A nanobody against a Stomatobaculum thioredoxin family protein

The binder covers a surface of the target made of an acidic helical stretch, a largely hydrophobic loop beside it, and the region around the cysteine pair typical of thioredoxins. Structures and outcomes here are computed rather than measured, with every effect resting on how a structure prediction rates the interface.

Target: MTVEIKQYGAETCAPCVAIRRKLEEWQQAHPTVIYRYLPIEDHQEEAAQKGILSVPTVIAVIDGTEVAREAGYFSLDKMLTRLERYMKMAGEAES

Starting nanobody, numbered sequentially along the chain: QVQLVESGGGLVQAGGSLRLSCAASGSTVSTSIAGWYRQAPGKQRELVAAIAPSGRLKYADSVKGRFTISRDNAKNTVYLQMNSLKPGDTAVYYCNLWSYRDGMYFAYWGQGTQVTVSS

Predicted starting complex, target first:
């Protein structure tokens, strides 16, 4: 099982920095999760093709499939709690 | 309310030139990430060129040396100069701005302008 969190942001974006800090801390407790910070200045084509219309936007991907997307005002803690539950349930099914 | 109005498309023979314009209102081009994209039938929209507020430029490999993105901050307009046009450049060209508002960036798109390059 491959879990990836993609955060689309921008070079000058205070809310993006705040989310980045929280995700970097969270990822330290979940070292098998891939976290990528993706400034739109460098990832514009990907953002366009994924229909991303604002930053910050956070996308969770499991085995290449997008399973969650949050943009604007949202609870990052609730999103991460749901993702942790998915990973636990999926790990139990594999065993 | 942000509006992007594209113009300058048309039919041109291979080897020719066109200049696309994107006039913006309701947003400031100089503080936005501006881009030109194109979409040919049956293909995904691809980035052609971009200019950041810092002035940093980005080009698709297929257009490097032939296309130039620029902006005129006084006219609040983004340009794409297209030289040495090839039939493979035929597409609908879209203007895009990522505009800063209320601590976030929002993407806005124009309606597109057709560029057709005949051999």

At the start, the binder's framework and CDR2 lie along target residues 42–49. In CDR3, W98 rests against target I40 and the loop from I52 to V55, while Y105 and A107 make backbone hydrogen bonds with that loop. All mutations are in the binder, and each variant is made from and compared with the best design so far.

With I33→N in CDR1 and G103→S in CDR3, computed binding goes down sharply. I33 packs against target I40 and E41, and G103 grazes target C13 and P15. The variant has no reliable pose, so lost hydrophobic packing cannot be separated from lost glycine flexibility.

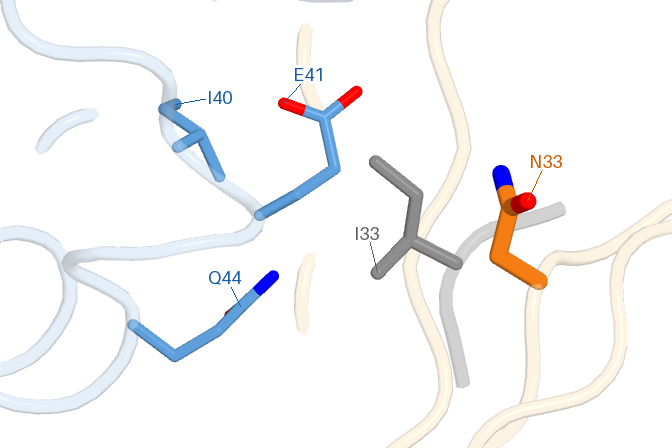
I33→N near target I40, E41 and Q44, with the old side chain gray, the new one orange and target residues blue. Only one of the repeated predictions is pictured each time, with dashes for its possible hydrogen bonds; the text counts only contacts that most of the models share.

N96→L with Y100→G is predicted to be neutral. Neither CDR3 position holds a steady target contact before or after, which may be why even removing a whole ring matters little.

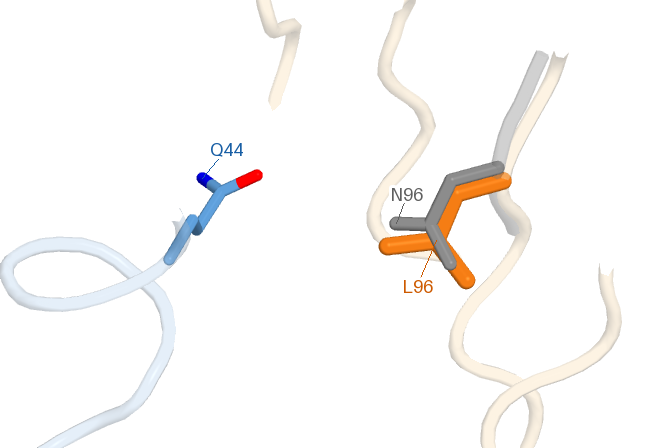
N96→L with target Q44.

M104→I is predicted to be harmless. The shorter, branched side chain keeps target G72 and Y73 but no longer reaches P56, and binder Y105 loses a hydrogen bond to target T12. Those contacts seem dispensable.

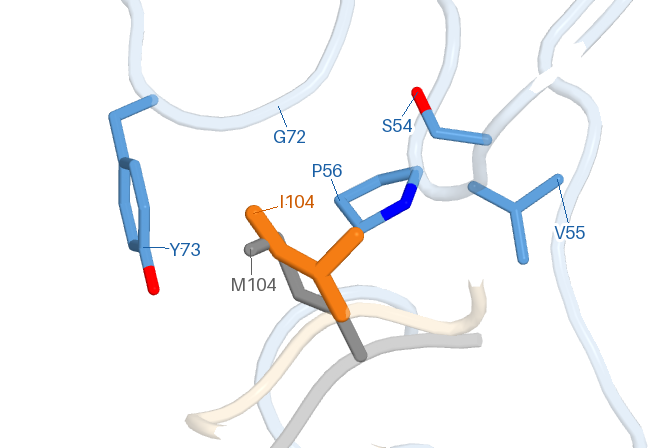
M104→I near target P56, G72 and Y73.

Combining R56→H, G103→S and A107→I gives what is expected to be a much weaker binder. R56 in CDR2 forms salt bridges with target E11 and D42, which a shorter, mostly uncharged histidine would struggle to keep, and A107 sits against target L53. No dependable pose emerges. G103→S recurs from the first variant, but again is not isolated.

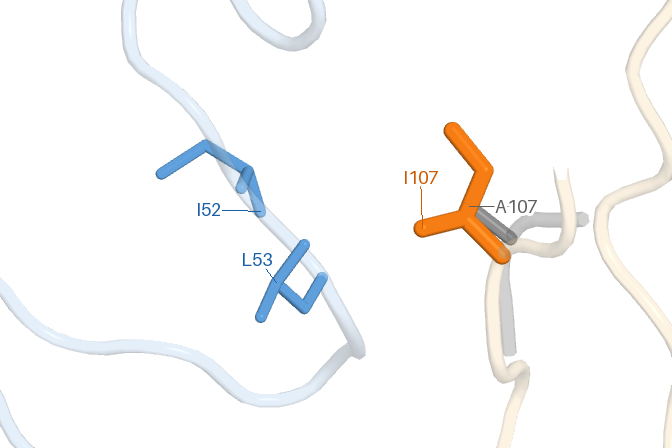
A107→I beside target I52 and L53.

W98→L is predicted to be strongly deleterious. The tryptophan spans target I40, I52, L53, S54 and V55, and without it the model finds no convincing pose. Leucine is hydrophobic too, but probably too small to cover this patch.

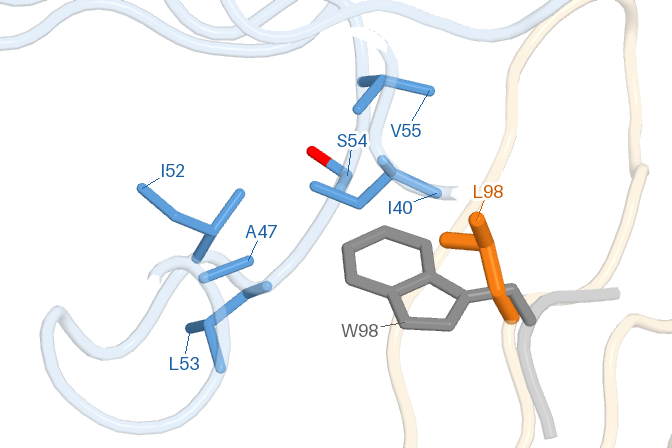
W98→L facing target I40 and I52–V55.

I33→T with K58→R leaves computed binding about level. T33 gives up packing on target I40 and E41, and R58 in CDR2 loses the lysine's hydrogen bond to the target D42 backbone. Binder Y37 also lets go of target Q44, and binder R56 of target E11, so this edge appears forgiving.

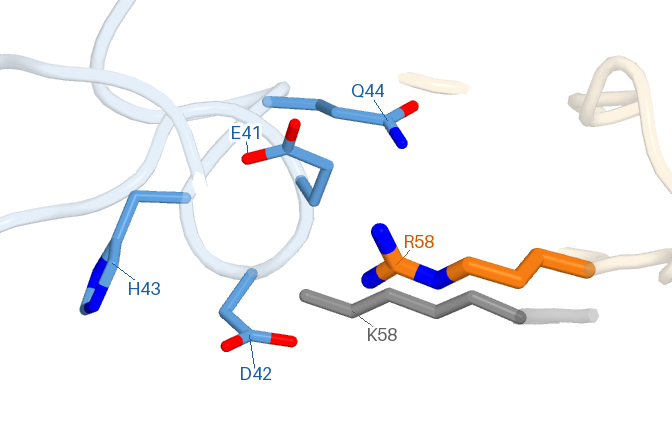
K58→R near target E41–Q44.

M104→I, Y105→K and F106→H together are predicted to be beneficial. K105 trades the tyrosine's packing on target C13 and V55 for a salt bridge with target E41, keeping the backbone bond to V55. H106 lies against target S54 as the phenylalanine did, and I104 packs on target Y73. Since M104→I was neutral alone, the new charge pair is a plausible but unproven cause. All three mutations are carried forward.

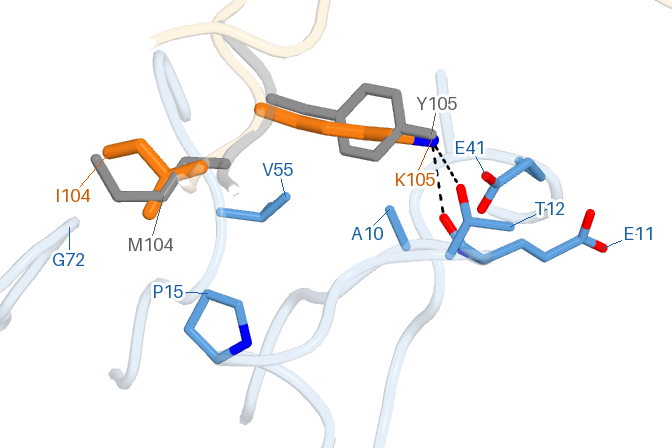
Y105→K and M104→I near target T12, E41, V55 and G72.

The variant with I33→K, K105→W and A107→L is far less likely to bind, by the model. K33 gains a salt bridge with target E41 as position 105 loses one, W105 packs on target A10, C13 and V55, and L107 keeps the alanine's contacts with target L53. Binder K58 loses a hydrogen bond to the target E41 backbone, but the contacts hardly explain so large a drop.

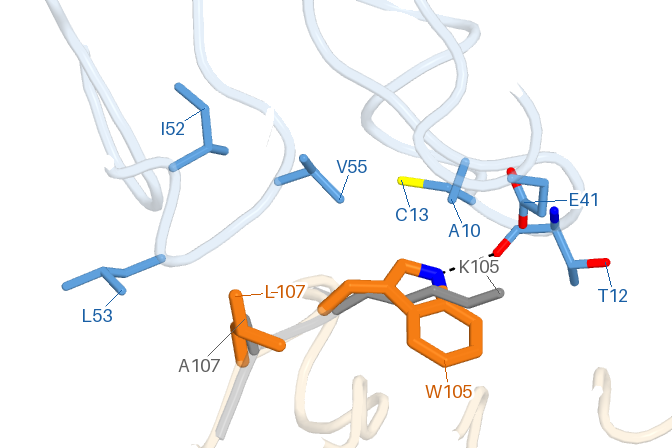
K105→W and A107→L near target A10, C13, L53 and V55.

For I104→T, K105→R and H106→K, the predicted effect is neutral. T104 exchanges packing on target Y73 for a hydrogen bond to the target V55 backbone, and K106 only brushes the target loop. R105 keeps its backbone bond to V55 but has no salt bridge with target E41, suggesting that the bridge is not essential.

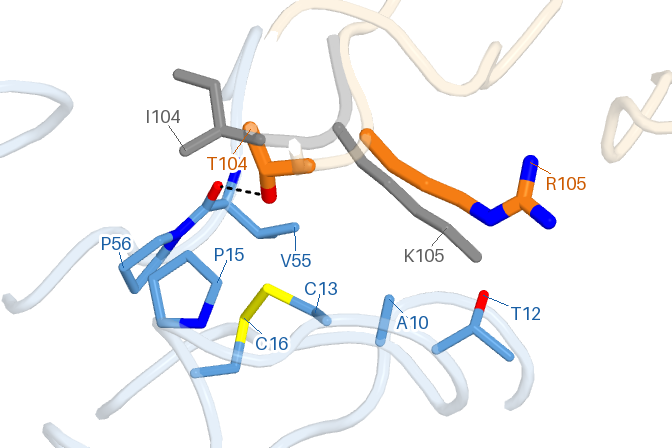
K105→R and I104→T near target A10, C13 and V55.

Computed binding goes down steeply with W98→M. The tryptophan's packing against target I40 and I52–V55 gives way to an uncertain pose. A slim, flexible chain apparently cannot replace the broad ring.

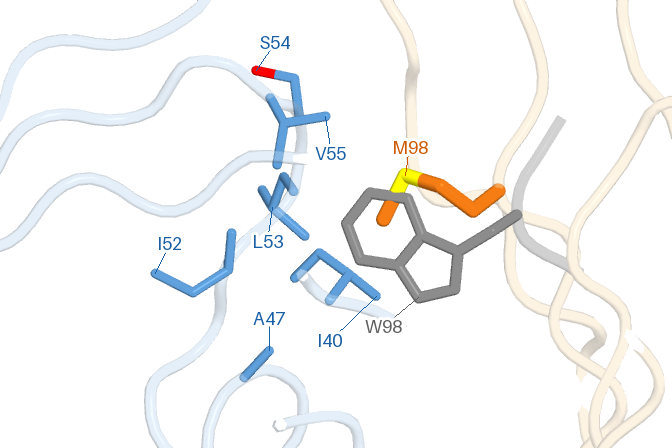
W98→M facing target I40 and I52–V55.

A50→L, W98→I and A107→L are jointly predicted to be very harmful, and no pose is trustworthy. The CDR2 alanine barely meets target Q44, while A107 lies against target L53. Judging by the single mutations at 98, losing the ring could suffice, so little can be said of either leucine.

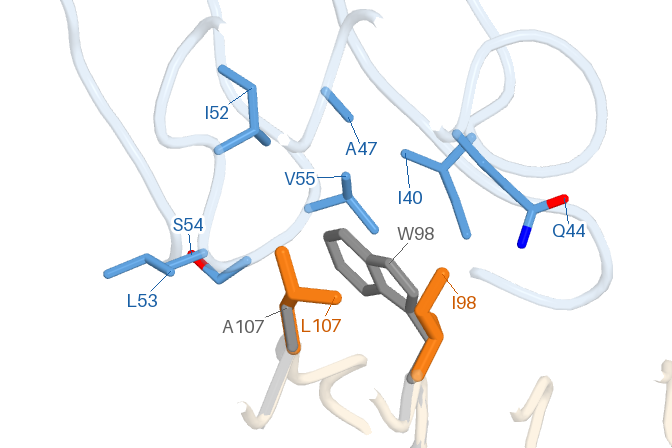
W98→I and A107→L, laid onto the earlier design's pose, near target I40 and I52–V55.

With A52→L, the nanobody is expected to be a stronger binder. This CDR2 alanine has no steady target contact, whereas leucine reaches target E41, presumably lying against the glutamate's nonpolar stem. Binder I33 also regains packing on target I40, and binder L47 now packs on target Q44. The mutation is kept.

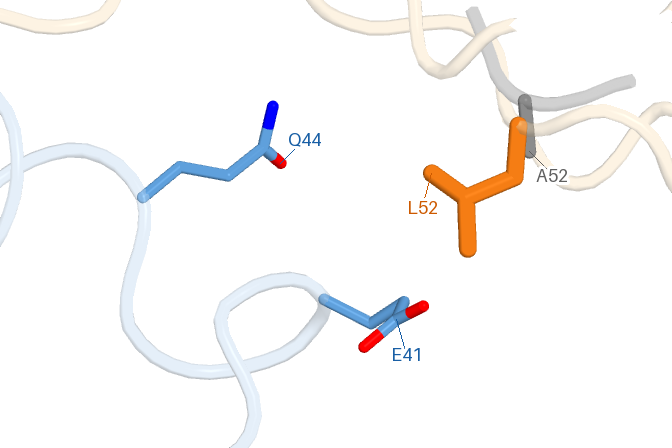
A52→L beside target E41 and Q44.

K105→E makes the design much less likely to bind, by the model. Glutamate preserves the contacts with target A10, T12 and V55 but loses the lysine's hydrogen bond to the target E11 backbone. The likelier problem is a negative charge near the target's acidic E11 and E41.

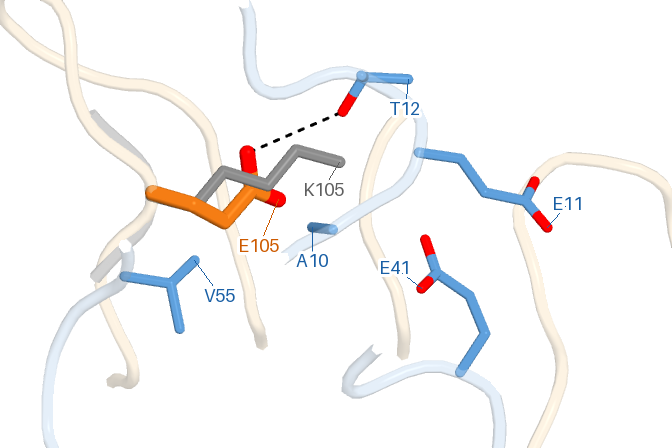
K105→E near target E11, T12, E41 and V55.

W98→F, G103→V and K105→R together are predicted to be harmless. F98 keeps target I40 and V55 and adds A10, though it loses I52–S54. V103 packs on target P15, and R105 on target C13 and V55. A flat aromatic ring may supply what leucine and methionine lack, although the accompanying mutations could be compensating.

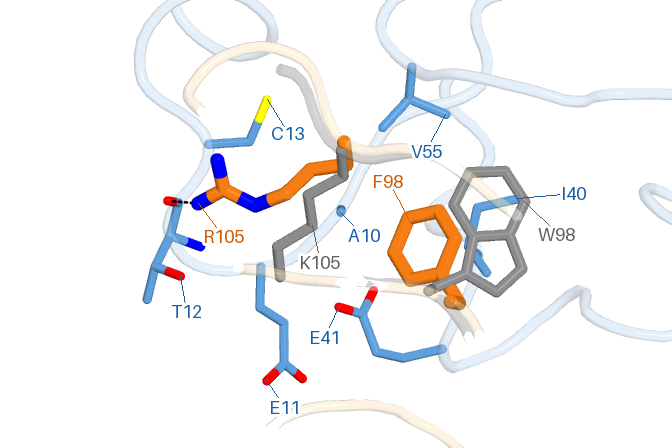
K105→R and W98→F near target A10, C13, I40 and V55.

With D102→W and G103→Y, computed binding goes down. The backbone hydrogen bond from position 102 to target Y73 disappears, and the new rings merely skim target Y73 and P15. Bulk at the CDR3 tip seems to find little to pack against.

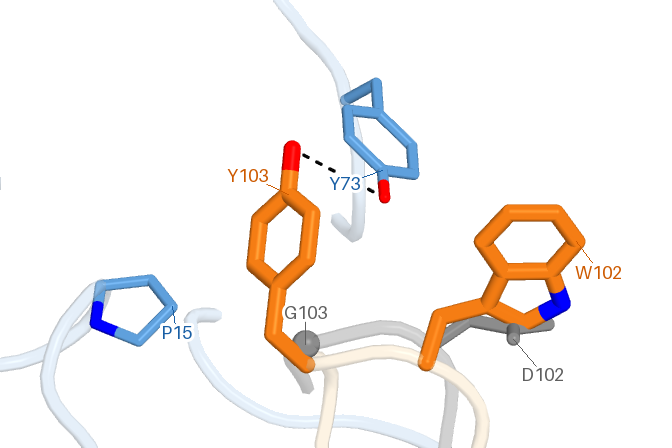
G103→Y and D102→W near target P15 and Y73.

L52→I, Y100→W and G103→I yield what is expected to be a weaker binder. W100 gains packing on target T12 and C13, and I103 on target P15 and Y73. However, binder I52 loses the leucine's hold on target E41, binder K105 leaves target A10, and the bond from binder D102 to target Y73 goes. The added packing may come at the expense of fit elsewhere.

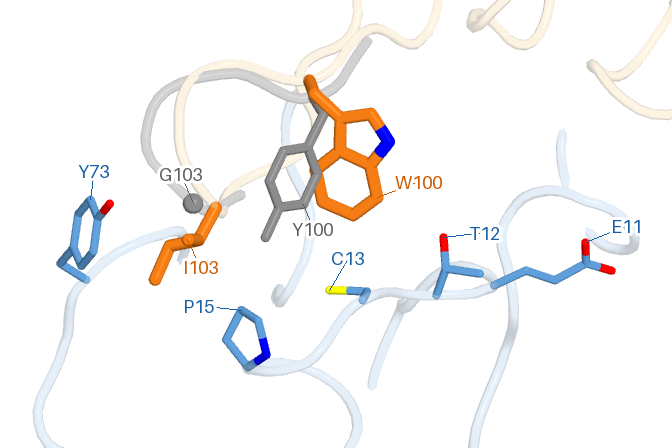
Y100→W and G103→I near target T12, C13, P15 and Y73.

K58→N with W98→E is predicted to be severely deleterious, leaving no credible pose. K58 hydrogen-bonds to target Q44 and the E41 backbone, and asparagine may be too short to do so. Replacing the ring at 98 with a charge facing hydrophobic residues is probably enough by itself.

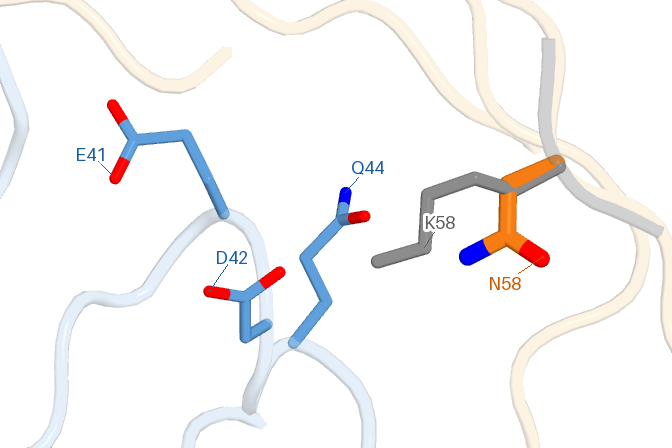
K58→N, laid onto the earlier design's pose, near target E41, D42 and Q44.

Computed binding goes up with Y100→K and K105→V. K100 hydrogen-bonds to the backbone of target T12, which the tyrosine only grazes. V105 gives up the lysine's hydrogen bonds to target E11 and T12 but packs on A10, C13 and V55, keeping the backbone bond to V55. A compact hydrophobic side chain plausibly suits this nook. Both mutations are carried forward.

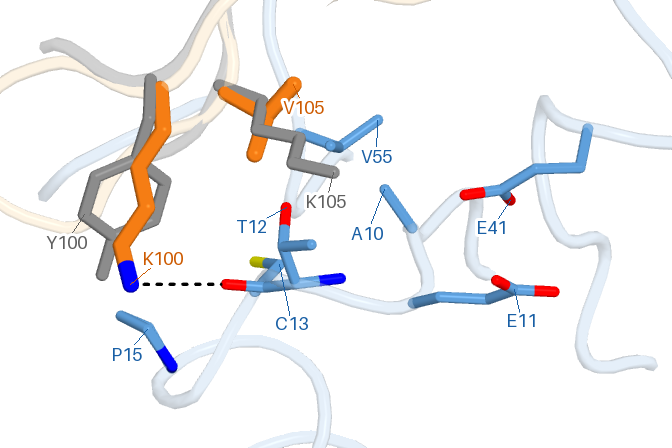
K105→V and Y100→K near target A10, T12, C13 and V55.

K100→S is predicted to be neutral, although serine loses the hydrogen bond to target T12 and makes no steady contact. This hints that V105 matters more than K100 in the preceding gain. The lysine stays.

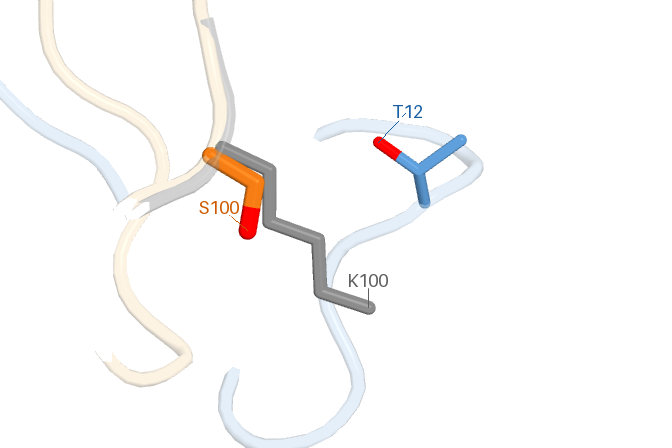
K100→S beside target T12.

The best design overall carries A52→L, Y100→K, M104→I, Y105→V and F106→H. It has a confidently modelled interface and is expected to be a much stronger binder than the start.

Final sequence: QVQLVESGGGLVQAGGSLRLSCAASGSTVSTSIAGWYRQAPGKQRELVAAILPSGRLKYADSVKGRFTISRDNAKNTVYLQMNSLKPGDTAVYYCNLWSKRDGIVHAYWGQGTQVTVSS

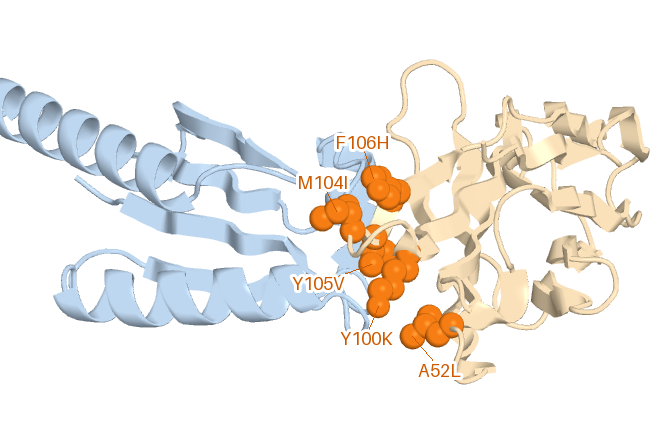
The final complex, with the target pale blue, the binder pale orange and side chains that differ from the start as orange spheres.

The predictions favor a large aromatic at binder position 98, covering target I40 and I52–V55: tryptophan, or possibly phenylalanine. The best design also retains the backbone bonds from binder 105 and 107 to target V55 and L53. At 105, valine against target A10, C13 and V55 appears in the top design, and lysine and arginine are accommodated. Leucine is favored at 52, against target E41. Binder R56 and K58 complement the acidic stretch, while positions 100, 104 and 106 seem permissive.

The clearest things to avoid, by the model, are a nonaromatic side chain at 98 and a negative charge at 105. Serine at 103, bulky additions at the CDR3 tip and larger residues than alanine at 107 also accompany predicted losses, though only in combination with other mutations.